Designing a minibinder against an adenylate kinase isoenzyme 6 homolog

The target, a eukaryotic adenylate kinase isoenzyme 6 homolog: MSDSSDSEGQVPHVERKIPNILVTGTPGTGKTTTSEMIAGATGLTHVNVGDLVKQKQLHEGYLEEFDTHILDEDKLIDELEEIMEEGGKIVDFHSCGIFPERWFDLVLVLRAETNVLYPRMEKRNYNQRKITENIECEIMQVVLDEARESYAEEIVIELPSNDIHDMESNVERVQQWVDIYKANHA

The starting binder, a 66-residue miniprotein: MLRRFLALLRDRFINSSGHPFDFLYDPEDYREFLELYRRFKSGEVSRKEAFREFLEIAKRYARRQR

Folding the sequences together gives this model.
Amino acid sequence: MSDSSDSEGQVPHVERKIPNILVTGTPGTGKTTTSEMIAGATGLTHVNVGDLVKQKQLHEGYLEEFDTHILDEDKLIDELEEIMEEGGKIVDFHSCGIFPERWFDLVLVLRAETNVLYPRMEKRNYNQRKITENIECEIMQVVLDEARESYAEEIVIELPSNDIHDMESNVERVQQWVDIYKANHA
Amino acid sequence: MLRRFLALLRDRFINSSGHPFDFLYDPEDYREFLELYRRFKSGEVSRKEAFREFLEIAKRYARRQR
């Protein structure tokens, strides 16, 4: 088998010295809190995509029928491209399939039990329909399945996020992973 | 698969106060939506095209409810 014929369709990966991490999961699983804790432990920079979308108005058109704006995925990707090339980012968003696979070295999918999610969503003043939709999303593992379809199996890590002890344990695991990553890419 | 397609579509809305998926309760609209899903899975339509066609179904339903 010729090496050149097997590799012609592949672009060599430029390996980052400092990793990029995606933290994803159903709304209410603690993505932002976990991302902030990881940033504090590792020195990586937290990118809150939800905030970025609002701050940069990364949307197209207003739909009167539903009183909503529609996320402009192209603008979001364009906005993040340079930041992601720098490395050292923790991206926090509830959707994971829209991002180029090449952006991330580790993908964390946070999971929470329904008896944990329900009170959290009530505290957020979600209406009952929104709560039901998000609970169903978590029960059916929608975000986890999306991650497994969008990213290589070996970089997708499912993590429990039911309380602060889970979050602290997760942060310790990620910190160790980051230390190893940096040592291997120094 | 179908629930992942619904999530992909839902994720495009920023804080909707409306109900863009109520059309799923109408049998004819649901059938049209299932055909759209089938075309998306087969690669006949892109993500952008699928979202656009979904919106047309949802808008027509919403307009009928006025």

The site centred on a stretch of target strand and loop carrying Leu63, Phe66, His69, Ile70 and Leu71, with acidic Glu60, Glu73 and Asp74 nearby. It extended past His94 and Ser95 to helical surfaces bearing Arg129, Met140 and Glu149. All structures and binding changes described here were computed, not measured. Each round mutated the best design so far, called the parent.

1. The binder's methionine 1 was changed to isoleucine, phenylalanine 13 to tyrosine and arginine 66 to serine. Only Phe13 had a steady contact, against the target's Thr68. With these mutations present, the binder's hold was predicted to loosen, and the parent was kept. The variant could not be placed on the target with confidence, so the cause remained unclear.

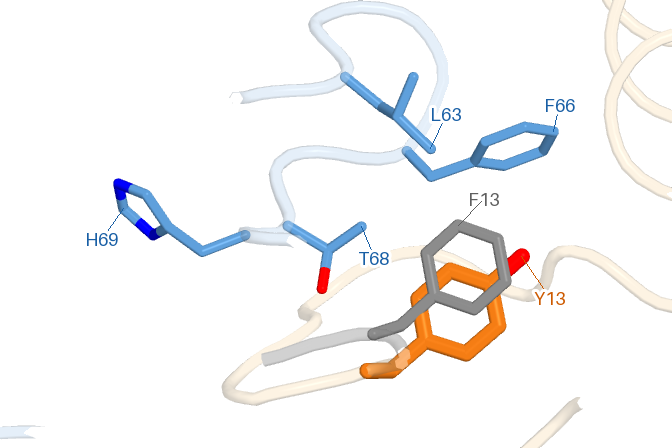
Phenylalanine 13 to tyrosine near the target's Leu63, Phe66, Thr68 and His69, with the old side chain gray, the new one orange and target residues blue. Dashes in these pictures mark polar contacts in a single prediction; only those that persist from model to model count as bonds in the text.

2. Isoleucine 14 went to alanine, phenylalanine 51 to valine and alanine 58 to serine. Ile14 had nestled among the target's His59, His69, Ile70 and Leu71, while Phe51 met Ile70 and Ala58 met Phe66. Together the mutations severely compromised predicted affinity and were dropped. No reliable bound structure emerged. Shrinking two hydrophobic side chains and making a third polar plausibly stripped away packing, though the blame could not be divided.

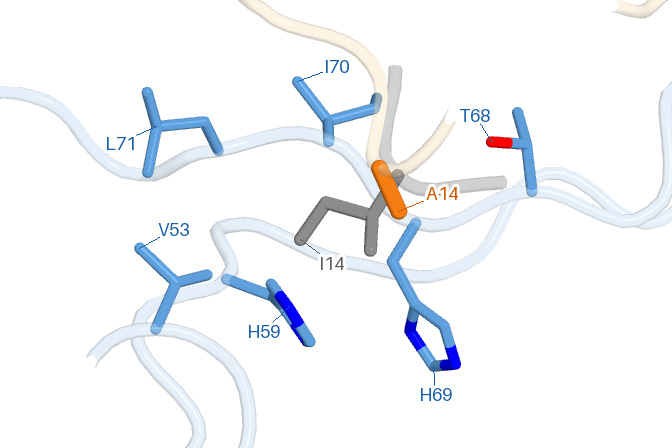
Isoleucine 14 to alanine, with the target's Val53, His59, His69, Ile70 and Leu71.

3. Asparagine 15 became glycine and alanine 62 became lysine. Asn15 had only grazed the target's Lys54, Asp67 and Thr68, and Ala62 had rested on Phe66. The variant outperformed the parent in predicted binding and replaced it. Lys62 reached both Phe66 and Glu65 of the target, while Gly15 brushed Thr68. Lysine's long chain may have covered more surface near a complementary charge, or glycine may have eased the loop's geometry; neither was tested alone.

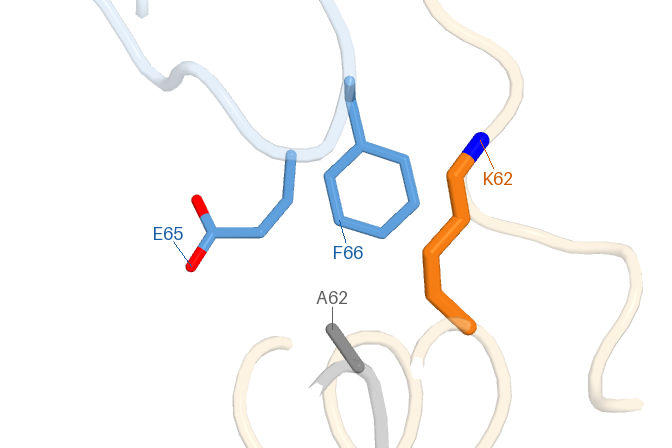
Alanine 62 to lysine beside the target's Glu65 and Phe66.

4. The mutations were isoleucine 14 to leucine, proline 20 to valine and arginine 52 to asparagine. On the target, Ile14 had touched Val53 and His69 through Leu71, Pro20 had touched Phe66, and Arg52 had formed a salt bridge with Glu60. The variant lost affinity in the prediction and was set aside. Leu14 and Val20 retained similar packing, but a backbone hydrogen bond to the target's Thr68 disappeared, as did the salt bridge. Either loss might have contributed.

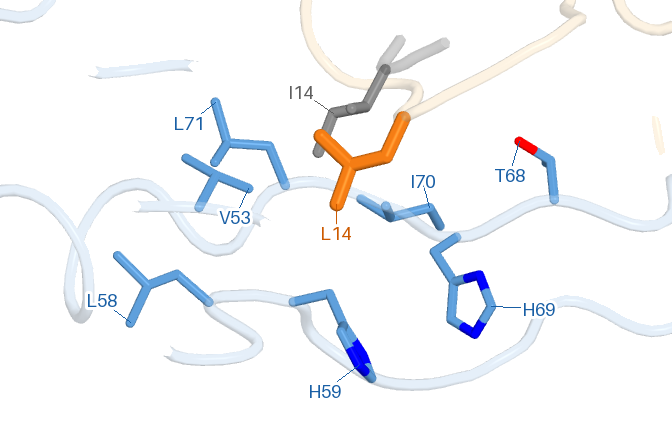
Isoleucine 14 to leucine among the target's Val53, His59, His69, Ile70 and Leu71.

5. Glycine 18, whose backbone had hydrogen-bonded to that of the target's Phe66, was changed to glutamate. This yielded a binder expected to grip about as firmly as the parent, which stayed. Glu18 lost that bond and only skimmed the target's Asn127 and Lys130. New contacts elsewhere, including the binder's Tyr25 against the target's Arg129, may have compensated.

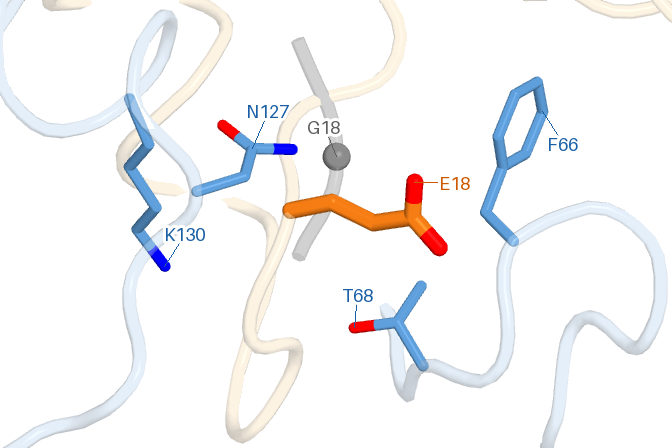
Glycine 18 to glutamate, with the target's Phe66, Asn127 and Lys130.

6. Arginine 3 went to proline, phenylalanine 13 to leucine and histidine 19 to glutamate. Their respective target partners had been Met140, Thr68 with Ile70, and Arg129 with Glu133. With all three in place, the modelled hold tightened, and the variant became the parent. Pro3 still met Met140, Leu13 kept only Thr68, and Glu19 lay against Phe66. Proline can suit the start of a helix, and glutamate might have suited the nearby Arg129, but the contacts did not explain the gain.

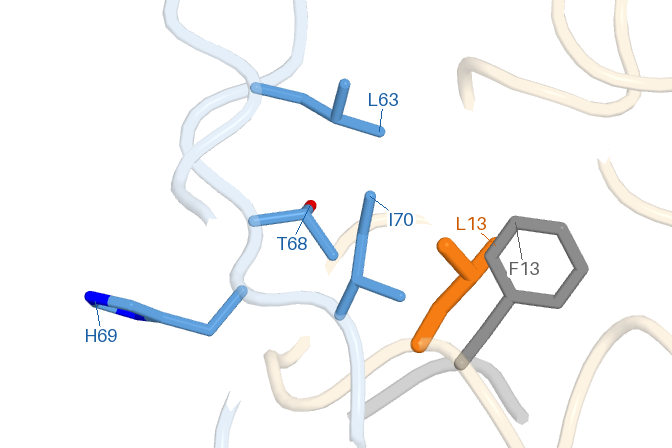
Phenylalanine 13 to leucine near the target's Leu63, Thr68 and Ile70.

7. Tyrosine 25 became aspartate and alanine 58 became leucine. Tyr25 had leaned on the target's Arg129, and Ala58 on its Phe66. Introduced together, they reduced computed affinity and were not kept. Asp25 formed a salt bridge with Arg129, but the binder's Asp22 lost its own, so one ion pair merely replaced another. Leu58 still touched Phe66. Losing the aromatic ring or crowding Phe66 could have caused the decline.

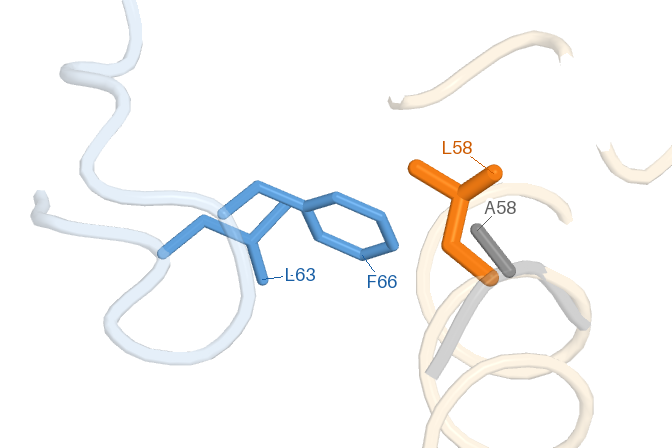
Alanine 58 to leucine beside the target's Leu63 and Phe66.

8. Aspartate 11 was changed to asparagine. It had sat against the target's His94 and Ser95, close to the like charge of Glu146. The variant surpassed the parent in predicted binding and took its place. Asn11 hydrogen-bonded to both His94 and Ser95. An amide has nearly the shape of a carboxylate but is neutral and can donate hydrogen bonds, so this single mutation probably relieved repulsion while improving the polar fit.

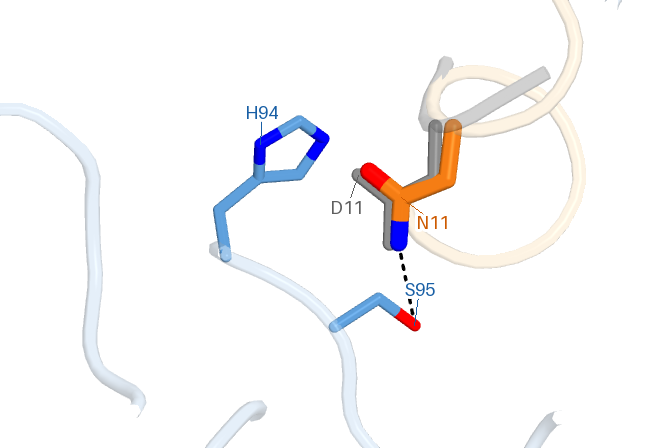
Aspartate 11 to asparagine at the target's His94 and Ser95.

9. Arginine 4 went to valine, isoleucine 14 to leucine and proline 20 to valine. Arg4 had touched the target's Glu146 and paired with Glu149; Ile14 had occupied the patch around Ile70, and Pro20 had met Phe66. The variant was predicted to lose affinity, and the parent remained. Leu14 and Val20 kept their packing partners, whereas Val4 lay among the target's Asp145, Glu146 and Glu149 with no charge to offer. The missing salt bridge was one possible cause.

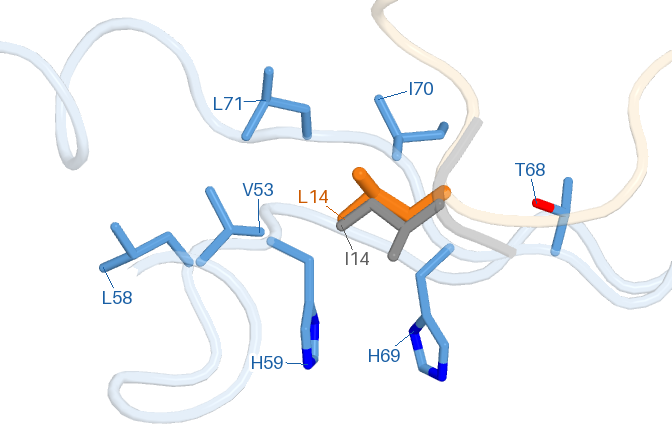
Isoleucine 14 to leucine, with the target's Val53 and His69 through Leu71.

10. Glycine 18 became tyrosine and lysine 48 became glutamate. Gly18 had made only glancing contact with the target's Arg129 and Glu133, while Lys48 had formed a salt bridge with Asp74. The resulting binder gripped about as firmly as the parent in the model and was not adopted. Tyr18 spread over the target's Arg129, Lys130 and Glu133 and hydrogen-bonded to Asn134. Glu48 lost the bridge and approached the like-charged Glu60. A gain and a loss may have cancelled, or both may have mattered little.

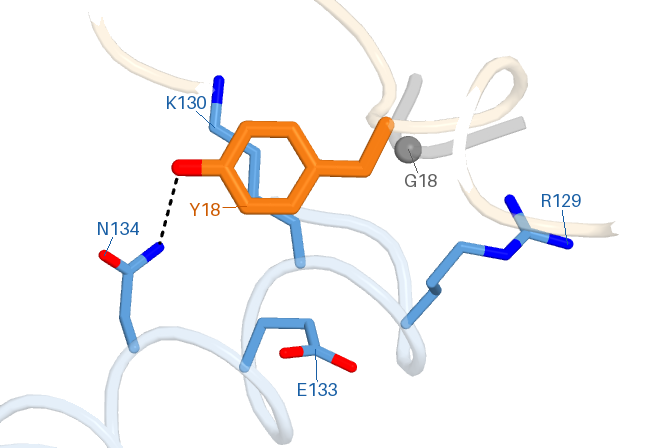
Glycine 18 to tyrosine, with the target's Arg129, Lys130, Glu133 and Asn134.

11. Isoleucine 14 to leucine and proline 20 to valine were tried as a pair. As before, Ile14 had packed around the target's Ile70, and Pro20 against Phe66. With both present, the predicted hold loosened, and they were discarded. Their contacts persisted, although the binder's Ser17 lost a backbone hydrogen bond to the target's Asn127. Isoleucine's branching or proline's rigidity may have helped shape this segment. The pair sufficed for a loss, but its members were never separated.

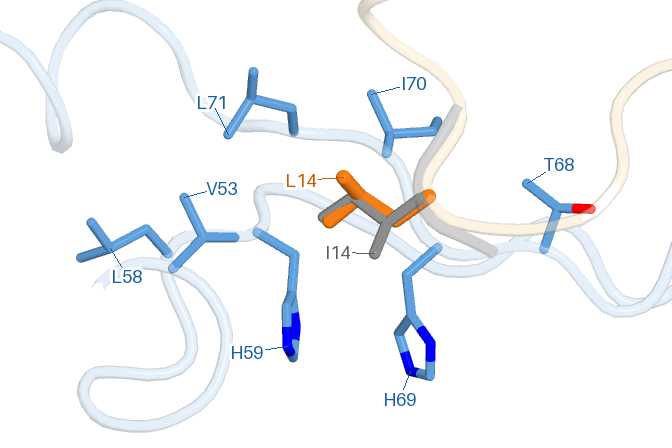
Isoleucine 14 to leucine beside the target's Val53, His69, Ile70 and Leu71.

12. Arginine 4, which had touched the target's Glu146 and bridged to Glu149, was changed to valine alone. The mutation lowered computed affinity and was not carried forward. Val4 packed against the target's Val142 and Glu146, but the salt bridge was gone. As round 9 had suggested, a small hydrophobic group seemed a poor substitute for a long cation on this acidic surface.

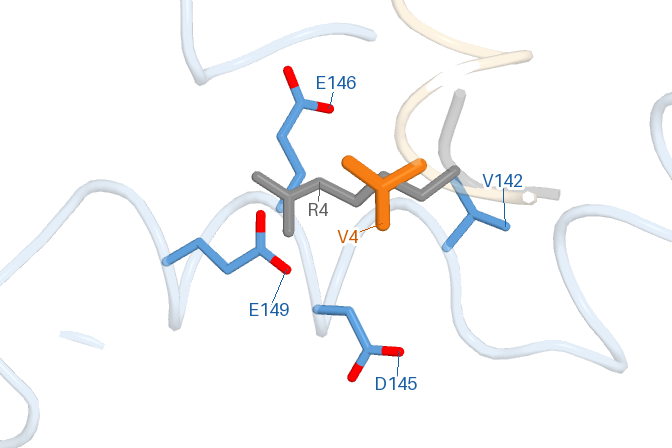
Arginine 4 to valine near the target's Val142, Asp145, Glu146 and Glu149.

13. Glycine 18 to glutamate was tried on the current parent, where Gly18 had grazed the target's Arg129 and Glu133. The variant underperformed in predicted binding, so the parent stood. Glu18 only brushed the target's Glu65 and Phe66, and the binder's Leu13 and Ser17 lost their contacts with Thr68 and Asn127. The same mutation had been neutral in round 5, so context apparently mattered, perhaps because the binder now carried another acid next door, Glu19.

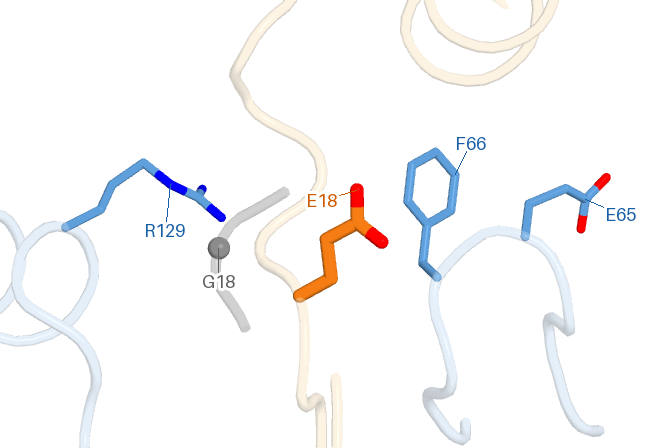
Glycine 18 to glutamate, with the old binder laid onto the new pose, near the target's Glu65, Phe66 and Arg129.

14. Lysine 59, which had lain against the target's Glu65, went to isoleucine. The variant roughly kept its predicted affinity and did not displace the parent. Ile59 made the same contact, and the binder's Arg63 gained a salt bridge with Glu65. The lysine's charge therefore appeared dispensable, possibly because a neighbour could supply one.

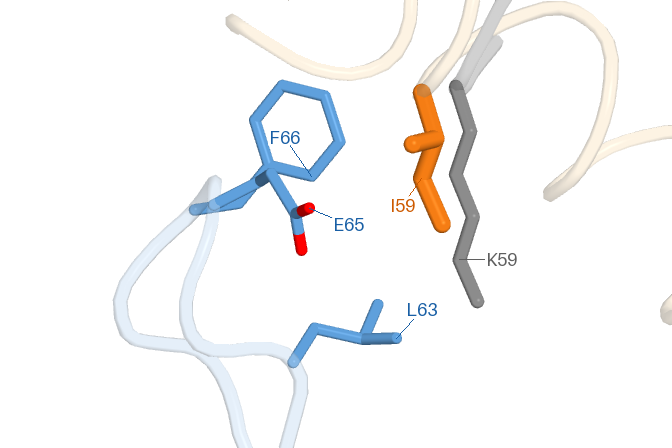
Lysine 59 to isoleucine near the target's Leu63, Glu65 and Phe66.

15. Methionine 1, by now resting on the target's Met140 and Val142, was changed to serine. This gave a binder expected to hold about as firmly as the parent, which was retained. Ser1 made no lasting contact, suggesting that packing at this chain end contributed little.

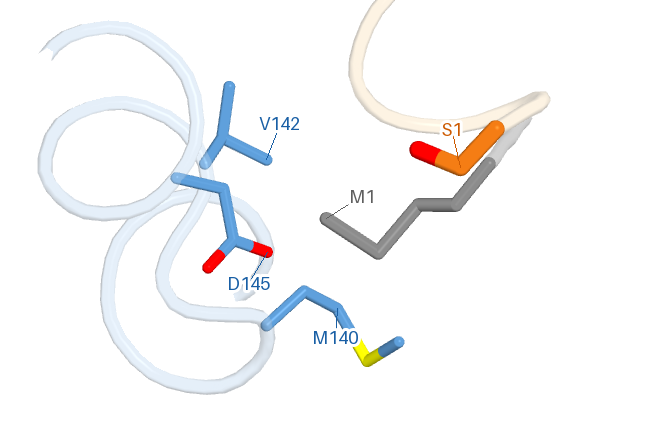
Methionine 1 to serine, with the target's Met140, Val142 and Asp145.

The best design was the one made in round 8. It carried Gly15 and Lys62 from round 3, Pro3, Leu13 and Glu19 from round 6, and Asn11. Its interface was modelled with confidence, and its predicted binding was far better than that of the starting binder.

Its sequence was: MLPRFLALLRNRLIGSSGEPFDFLYDPEDYREFLELYRRFKSGEVSRKEAFREFLEIAKRYKRRQR

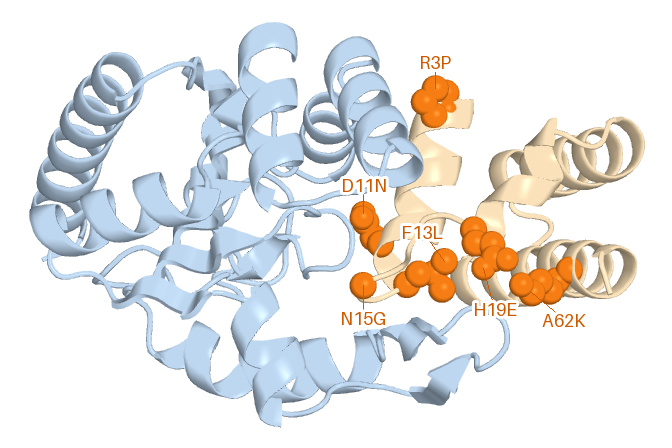
The final complex, with the target pale blue, the binder pale orange and side chains that differ from the start as orange spheres.

Overall, the predictions favored a hydrophobic centre with well-matched polar edges. The binder's Ile14 and Phe51 covered the target's Ile70 region, with Ile14 also pairing its backbone with His69, while Pro20, Ala58 and Lys62 surrounded the target's Phe66. The evidence here came from combined mutations, but it argued against trimming this packing or exchanging Ile14 and Pro20 together for leucine and valine.

The clearest preferences came from single mutations: a neutral amide at binder position 11, facing the target's His94 and Ser95, and a long cation at position 4, reaching Glu149. The binder's Arg12, Arg47 and Lys48 also met the target's Glu60, Glu73 and Asp74, and Asp22 paired with Arg129, though none was tested alone. Binder positions 1 and 59 tolerated change. The predictions favored avoiding an acid at position 11, valine at position 4 and, in the final loop, glutamate at position 18.